Interviewer: The starting design is a 93-residue minibinder against the putative acyl carrier protein IacP from Tautonia.

Target: MSDQDLLSSVSGAIRSCSEVARDLAIDPHSRLVEDLSLDSLDLVAVMMHLQDEHAIELDLDAVPGFEVVSDLMTELARQVRPRAA

Starting design: QLLLRASGLYANADADPKNRKPQPVEAELLPADKNGKPKPPKVKSKLKATLEFLSDNTLILSFPLGGEIVQAIFEFERSADTATGEVVFRRIQ

A model of the two together, with the target as the first chain:
């Protein structure tokens, strides 16, 4: 997936899971808590939405370390891209 | 707005809170559509958690995340149609 595809997928999940964030501008530098008002449950819901959208498993225990939207994009990219074999 | 649907939750016909012990559940965190209703039921991801009733209409969802316990409070959605057999709760805290 391109960075634009990753951002579109992550931002769509955020807007689906949060009324506050639905109408906000979202970019890779947007801060999850401070800019988008997402708490831990919101982020878990976003991760579960992405798991269903992409038919993958994401590392939910990584969520406490997420600060910005690009952290979610990086986790999504890691899980949707298989290792080169 | 997040909605909660839980499987494994015992039907609670007893009004006495002492009979409503914490229960292990598999929780679905559902986004609401623009009308406030849950989106179509293709949600496959489930979260292993514990539910505890605070009152007839209110429960706490608890689960571990990265060494911490995450808690959120939900309220029973009174407009839920029992014909489907599903119970839906709305996040309030």
């Amino acid at each position: 997936m391109s960075d634009q595809d990753l951002l579109s997928s992550v931002s769509g999940a955020i807007r689906s899971c949060s009324e506050v964030a639905r109408d906000l501008a979202i970019d890779p530098h947007s801060r999850l808590v401070e800019d988008l008002s997402l708490d831990s449950l919101d982020l878990v819901a976003v991760m579960m939405h992405l798991q269903d959208e992409h038919a993958i498993e994401l590392d939910l225990d990584a969520v406490p370390g997420f600060e910005v939207v690009s952290d979610l994009m990086t986790e999504l990219a890691r899980q949707v891209r298989p290792r080169a074999a | 707005q997040l909605l909660l649907r839980a499987s494994g939750l015992y039907a609670n016909a007893d009004a006495d809170p002492k009979n409503r012990k914490p229960q292990p559940v598999e929780a679905e965190l559902l986004p609401a559509d623009k009308n406030g209703k849950p989106k179509p039921p293709k949600v496959k991801s489930k979260l292993k958690a514990t539910l505890e009733f605070l009152s007839d209409n209110t429960l706490i969802l608890s689960f571990p995340l990265g060494g911490e316990i995450v808690q959120a409070i939900f309220e029973f959605e009174r407009s839920a149609d029992t014909a489907t057999g599903e119970v839906v709760f709305r996040r309030i805290q």

How does it sit?

Designer: Its strands lie against the target's helices. Binder L2, L29, L47, F63, L65 and F74 cover a hydrophobic patch around target L41, V44, A45 and M48. At the edges, binder R91 pairs with target D39 and D42, and binder S45 hydrogen-bonds to target Q51 and D52. All structures and outcomes here are computed, not measured. Each variant is compared with the reference, the best design so far.

Interviewer: What would you expect K44->N to do to binding?

Designer: Probably weaken it. This loop residue loses its backbone hydrogen bond to target D52, as does binder S45. Binder K42 and V43 take up bonds to that aspartate, apparently without compensating.

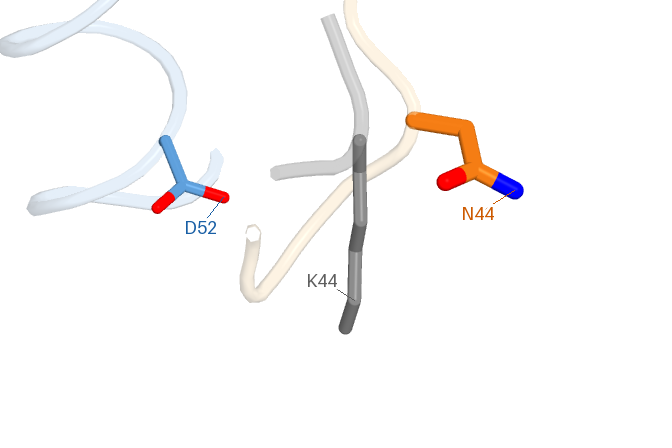
K44->N near target D52, with the old side chain gray, the new orange and target residues blue. In every panel, a dashed line is a polar contact in that particular model; a bond that most other predictions lack is treated as absent in the text.

Interviewer: Does binding survive Q1->S/L2->I intact?

Designer: Yes, and it is predicted to improve, so this becomes the reference. In the first strand, isoleucine keeps target L41 and A45 and trades C17 for D42, while serine only grazes target E19. The branched side chain may fit better, but neither change is isolated.

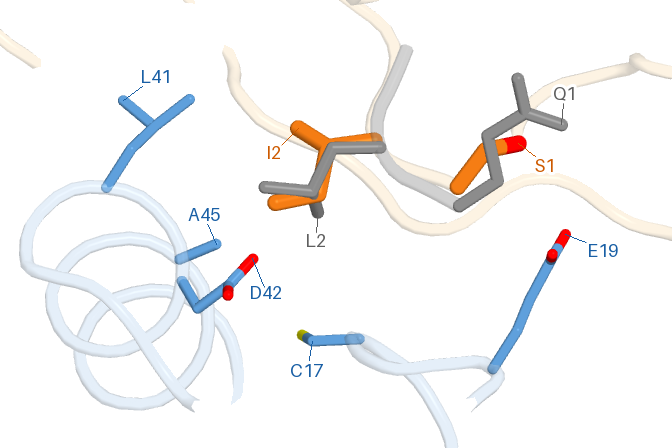
Q1->S/L2->I beside target C17, E19, L41, D42 and A45.

Interviewer: How does S45->G/F63->Y/L65->F/R91->K affect affinity?

Designer: Predicted affinity decreases. Glycine gives up the hydrogen bonds to target Q51 and D52, and lysine pairs with D39 but misses D42. Both new aromatics reach target S40, which seems insufficient compensation.

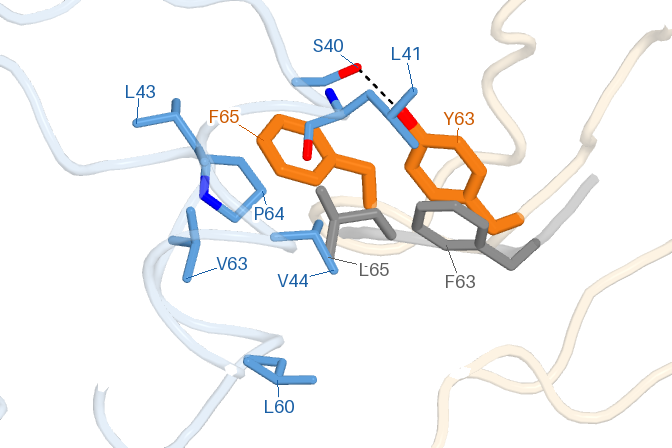
F63->Y/L65->F near target S40, L41, V44, V63 and P64.

Interviewer: What would you expect from S45->R/V70->I?

Designer: Much weaker predicted binding. In the third strand, arginine loses serine's bonds to target Q51 and D52 and merely brushes M48. That may outweigh isoleucine's added contact with target L41.

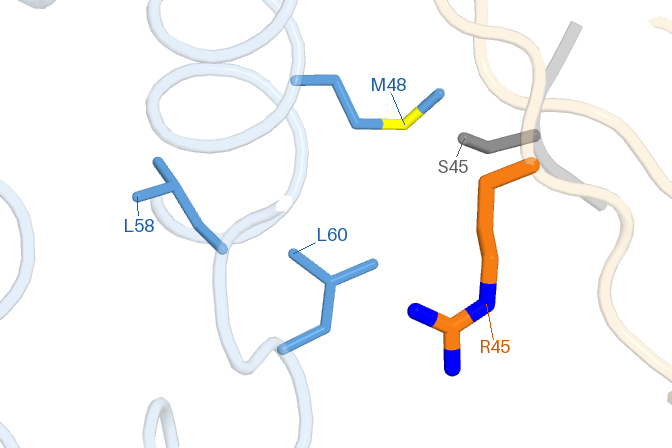
S45->R near target M48, L58 and L60, with the old binder overlaid on the new pose.

Interviewer: Does binding survive P31->A/S45->R?

Designer: It weakens in the model. Alanine, in the second strand, keeps target S16 but loses H49. Arginine reaches the backbone of target I56, but serine's hydrogen bonds are gone. Either loss could matter.

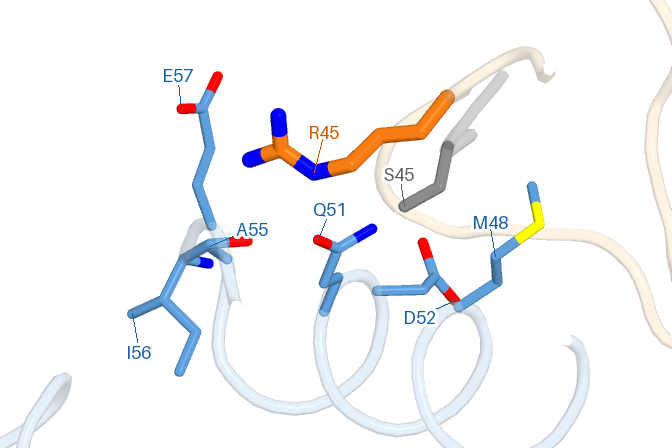
S45->R near target M48, Q51, D52 and I56.

Interviewer: Evaluate the effect of I2->H/S45->R on affinity.

Designer: Computed affinity decreases. Histidine hydrogen-bonds to target D42 but leaves L41, while arginine bonds to target Q51 and the L58 backbone. Binder P31 also loses target S16 and H49, so new polar contacts may not repay lost packing.

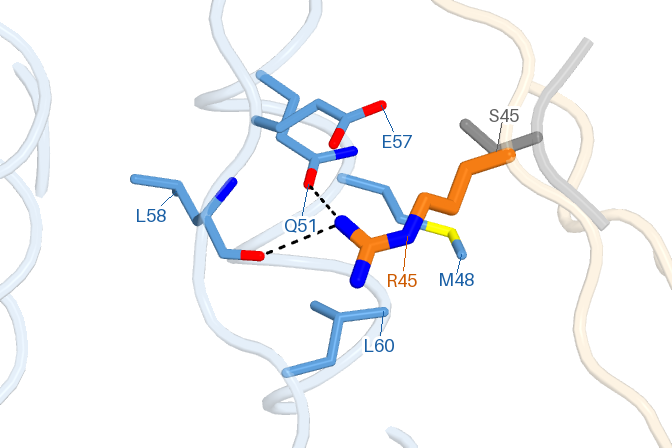
S45->R near target Q51, L58 and L60, with the old binder overlaid on the new pose.

Interviewer: What should E28->Q/L29->Q do?

Designer: Probably weaken binding greatly. No reliable bound arrangement emerges. In the reference's second strand, E28 hardly meets the target, whereas L29 rests on target L41 and M48. A polar amide against those hydrophobic residues is the likelier problem.

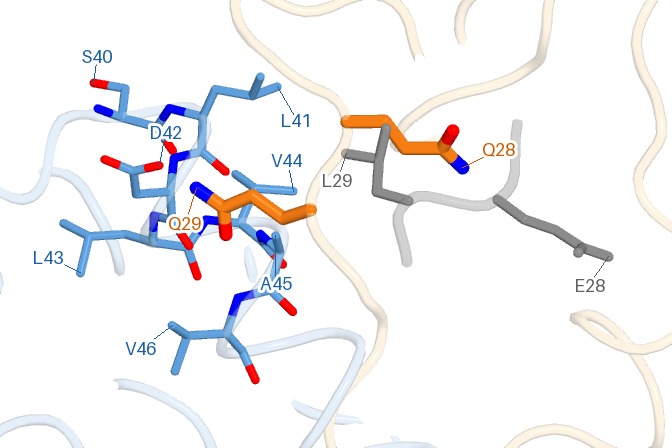
E28->Q/L29->Q overlaid on the earlier pose, near target L41, V44 and A45.

Interviewer: Does binding survive R91->S intact?

Designer: No, it is predicted to weaken sharply, leaving the pose uncertain. This sixth-strand arginine bridges target D39 and D42 while lying against L41. Serine has neither the charge nor the reach for that.

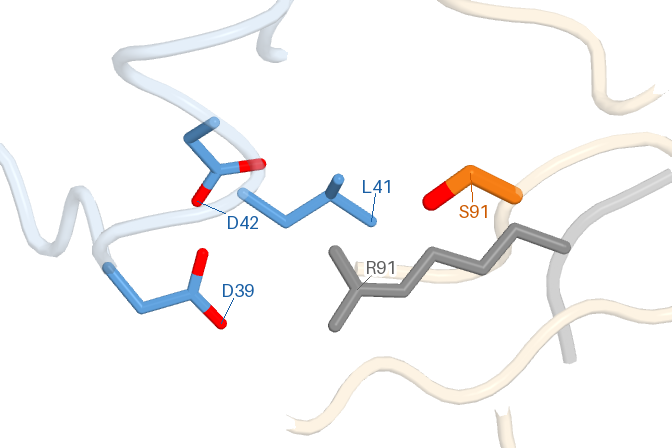
R91->S beside target D39, L41 and D42.

Interviewer: How does I2->K/V70->G affect affinity?

Designer: Modelled affinity decreases. Lysine bonds to the backbone of target C17 but abandons packing against L41, D42 and A45. Glycine, lacking a side chain, scarcely reaches target S40. Reduced coverage plausibly explains the decline.

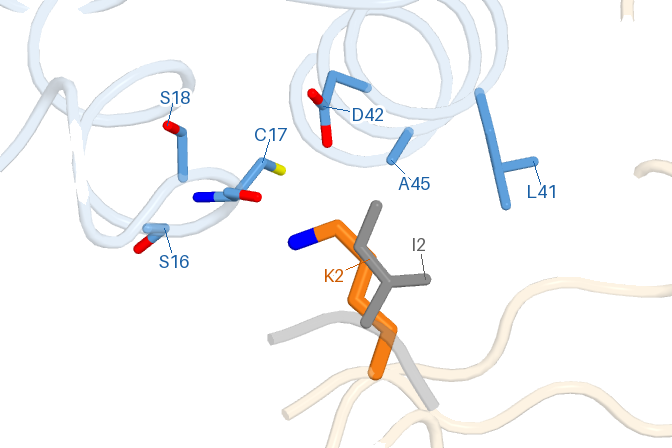
I2->K near target C17, L41, D42 and A45.

Interviewer: What would you expect from I2->M/A27->G/K44->V/F74->Y?

Designer: Probably far weaker binding. Methionine lies against target L41, V44 and M48, but the other three positions lose their faint contacts. Binder P31 also leaves target S16 and H49, and binder L47 leaves target M48. No single change can be blamed.

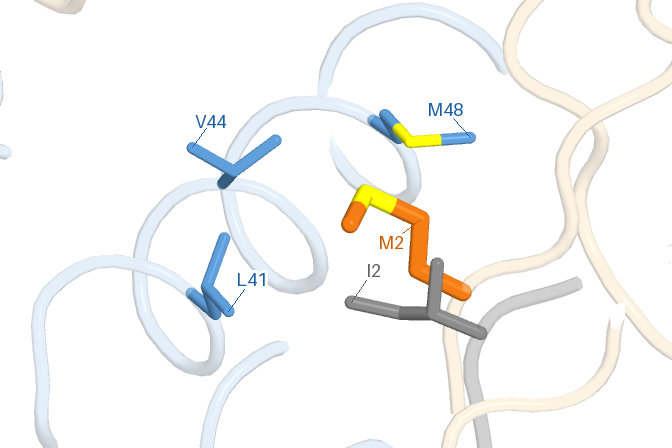
I2->M near target L41, V44 and M48, with the old binder overlaid on the new pose.

Interviewer: Does binding withstand A27->P/L47->Y?

Designer: No, the prediction is much weaker, with no dependable pose. Binder L47, in the third strand, sits against target V44 and M48. Tyrosine may be too bulky there, and proline may disrupt the second strand's backbone hydrogen bonding.

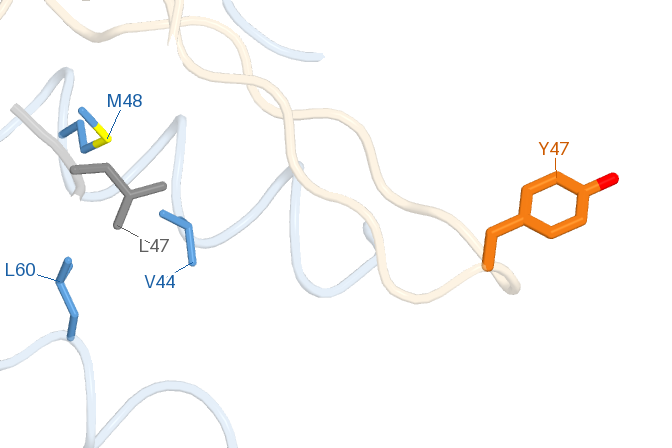
L47->Y overlaid on the earlier pose, near target V44, M48 and L60.

Interviewer: Evaluate L65->R.

Designer: Predicted affinity falls steeply, and the binder cannot be placed reliably. This fourth-strand leucine nestles among target V44, V63 and P64, a nonpolar site that presumably accommodates a charge poorly.

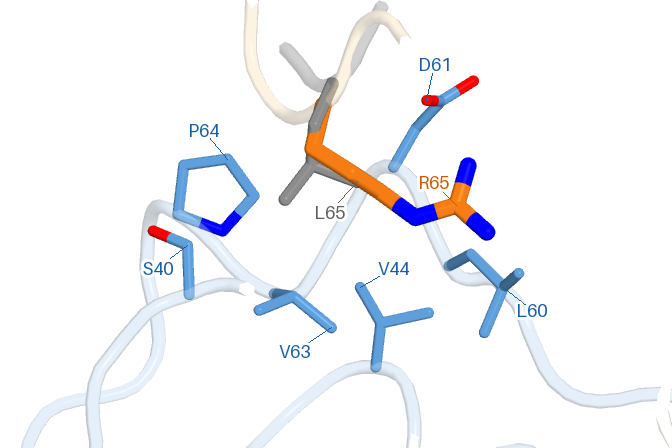
L65->R overlaid on the earlier pose, near target V44, V63 and P64.

Interviewer: What should S1->G/F63->L/A72->N/F74->W do?

Designer: Probably weaken binding greatly. Glycine's backbone bonds to target E19, and the other three all contact target L41, so their own contacts don't explain it. Elsewhere, binder L29 and S45 lose target M48, which may contribute.

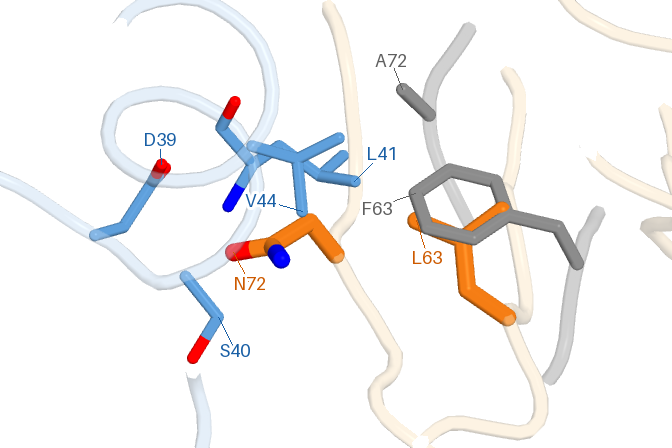
F63->L/A72->N beside target D39, S40, L41 and V44.

Interviewer: Does binding survive V70->A intact?

Designer: No, it weakens in the model. The smaller fifth-strand residue only skims target S40, and binder P31 loses target S16 and H49. Valine's bulk seems useful in this reference.

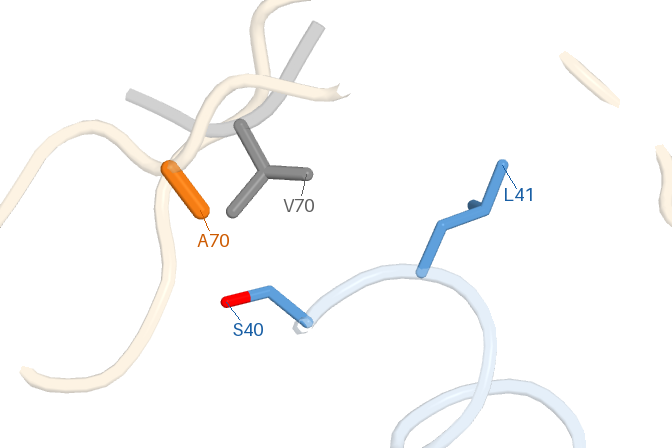
V70->A beside target S40 and L41.

Interviewer: How does L47->V affect affinity?

Designer: Computed affinity drops sharply. Valine loses target V44 and M48, the pose shifts, and binder F63 also leaves target V44. Hydrophobicity alone seems inadequate without leucine's reach.

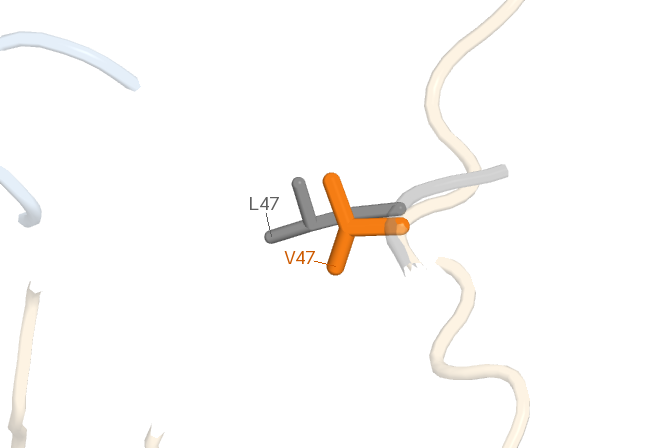
L47->V with the old binder overlaid on the new pose and no target residue close enough to draw.

Interviewer: What would you expect from L65->G?

Designer: Much weaker predicted binding, with no trustworthy pose. Glycine removes the side chain covering target V44, V63 and P64. Together with the arginine result, this suggests the site needs nonpolar bulk.

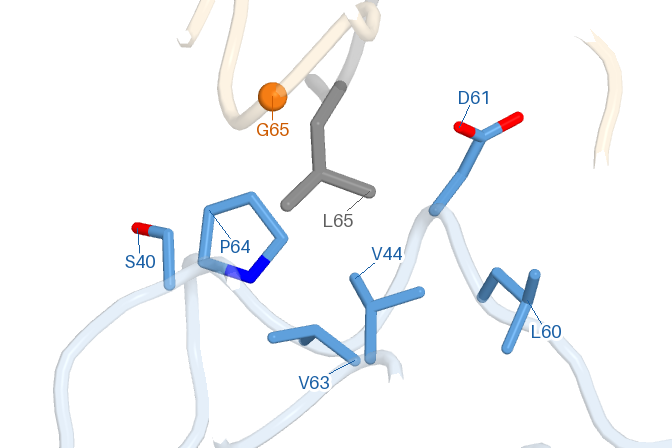
L65->G overlaid on the earlier pose, near target V44, V63 and P64.

Interviewer: Does binding survive I2->T/F63->I/V70->A/A72->G?

Designer: Yes, it is predicted to improve, and this becomes the reference. Threonine bonds to target C17's backbone while keeping A45. Binder I63 and A70 contact target L41, which G72 only grazes, and binder L29 gains target V44 and A45. Since V70->A alone fares worse, the smaller residues may help the sheet settle only in combination.

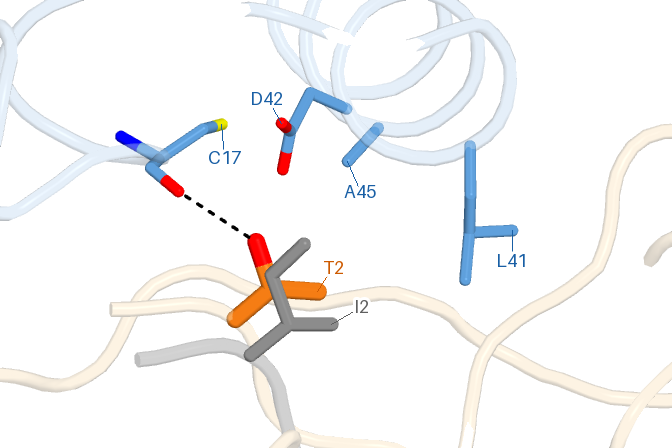
I2->T beside target C17, L41, D42 and A45.

Interviewer: Evaluate S45->R on this reference.

Designer: Predicted affinity increases, and the change is kept. Here serine only bonds to target Q51. Arginine lies along target M48 and Q51, bonds to Q51's backbone and forms a salt bridge with E57. The earlier arginine variants lack that bridge, carry other changes and replace a better-connected serine, any of which could explain the reversal.

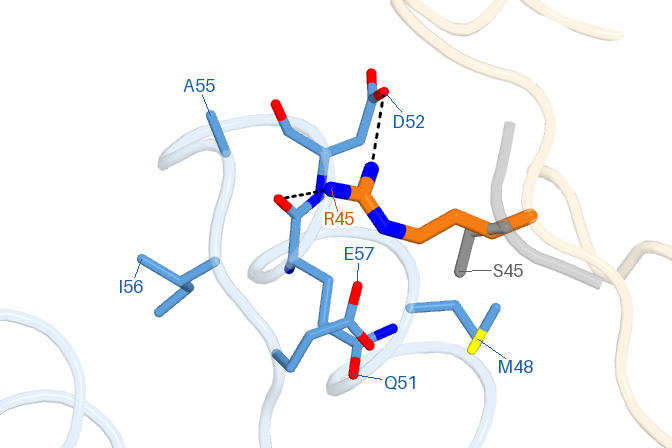
S45->R beside target M48, Q51, D52 and E57.

Interviewer: Which design is best overall?

Designer: That one, carrying Q1->S/L2->T/S45->R/F63->I/V70->A/A72->G. It is predicted to bind far better than the start, with a confidently modelled interface.

Final design: STLLRASGLYANADADPKNRKPQPVEAELLPADKNGKPKPPKVKRKLKATLEFLSDNTLILSIPLGGEIAQGIFEFERSADTATGEVVFRRIQ

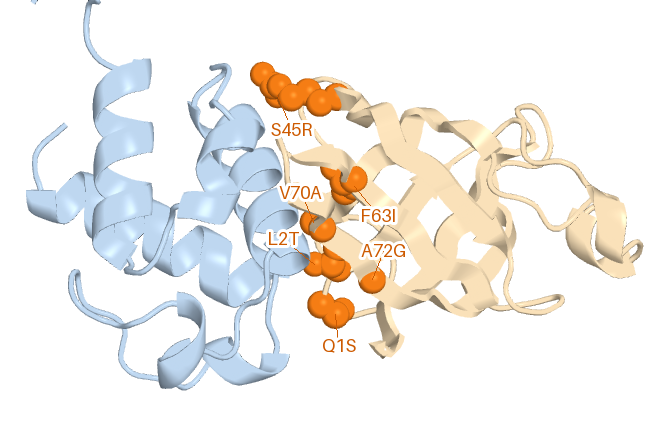
The final complex, target pale blue and binder pale orange, with side chains that differ from the start as orange spheres.

Interviewer: What does this target want from a binder?

Designer: The predictions favor a hydrophobic center with polar anchors at its edges. They favor leucine at binder 29, 47 and 65, covering target V44, A45, M48, V63 and P64, and arginine at binder 91 for target D39 and D42.

They also favor threonine at binder 2, reaching target C17's backbone, together with compact residues at binder 63, 70 and 72 around target L41. In that setting, arginine at binder 45 pairs with target E57, while the preceding loop's backbone holds target D52.

They disfavor shortening L47, charging or removing L65's side chain, and truncating R91. Less certainly, they disfavor a polar residue at binder 29 or a bulky aromatic at 47. Preferences at binder 45 and 70 appear to depend on the surrounding changes.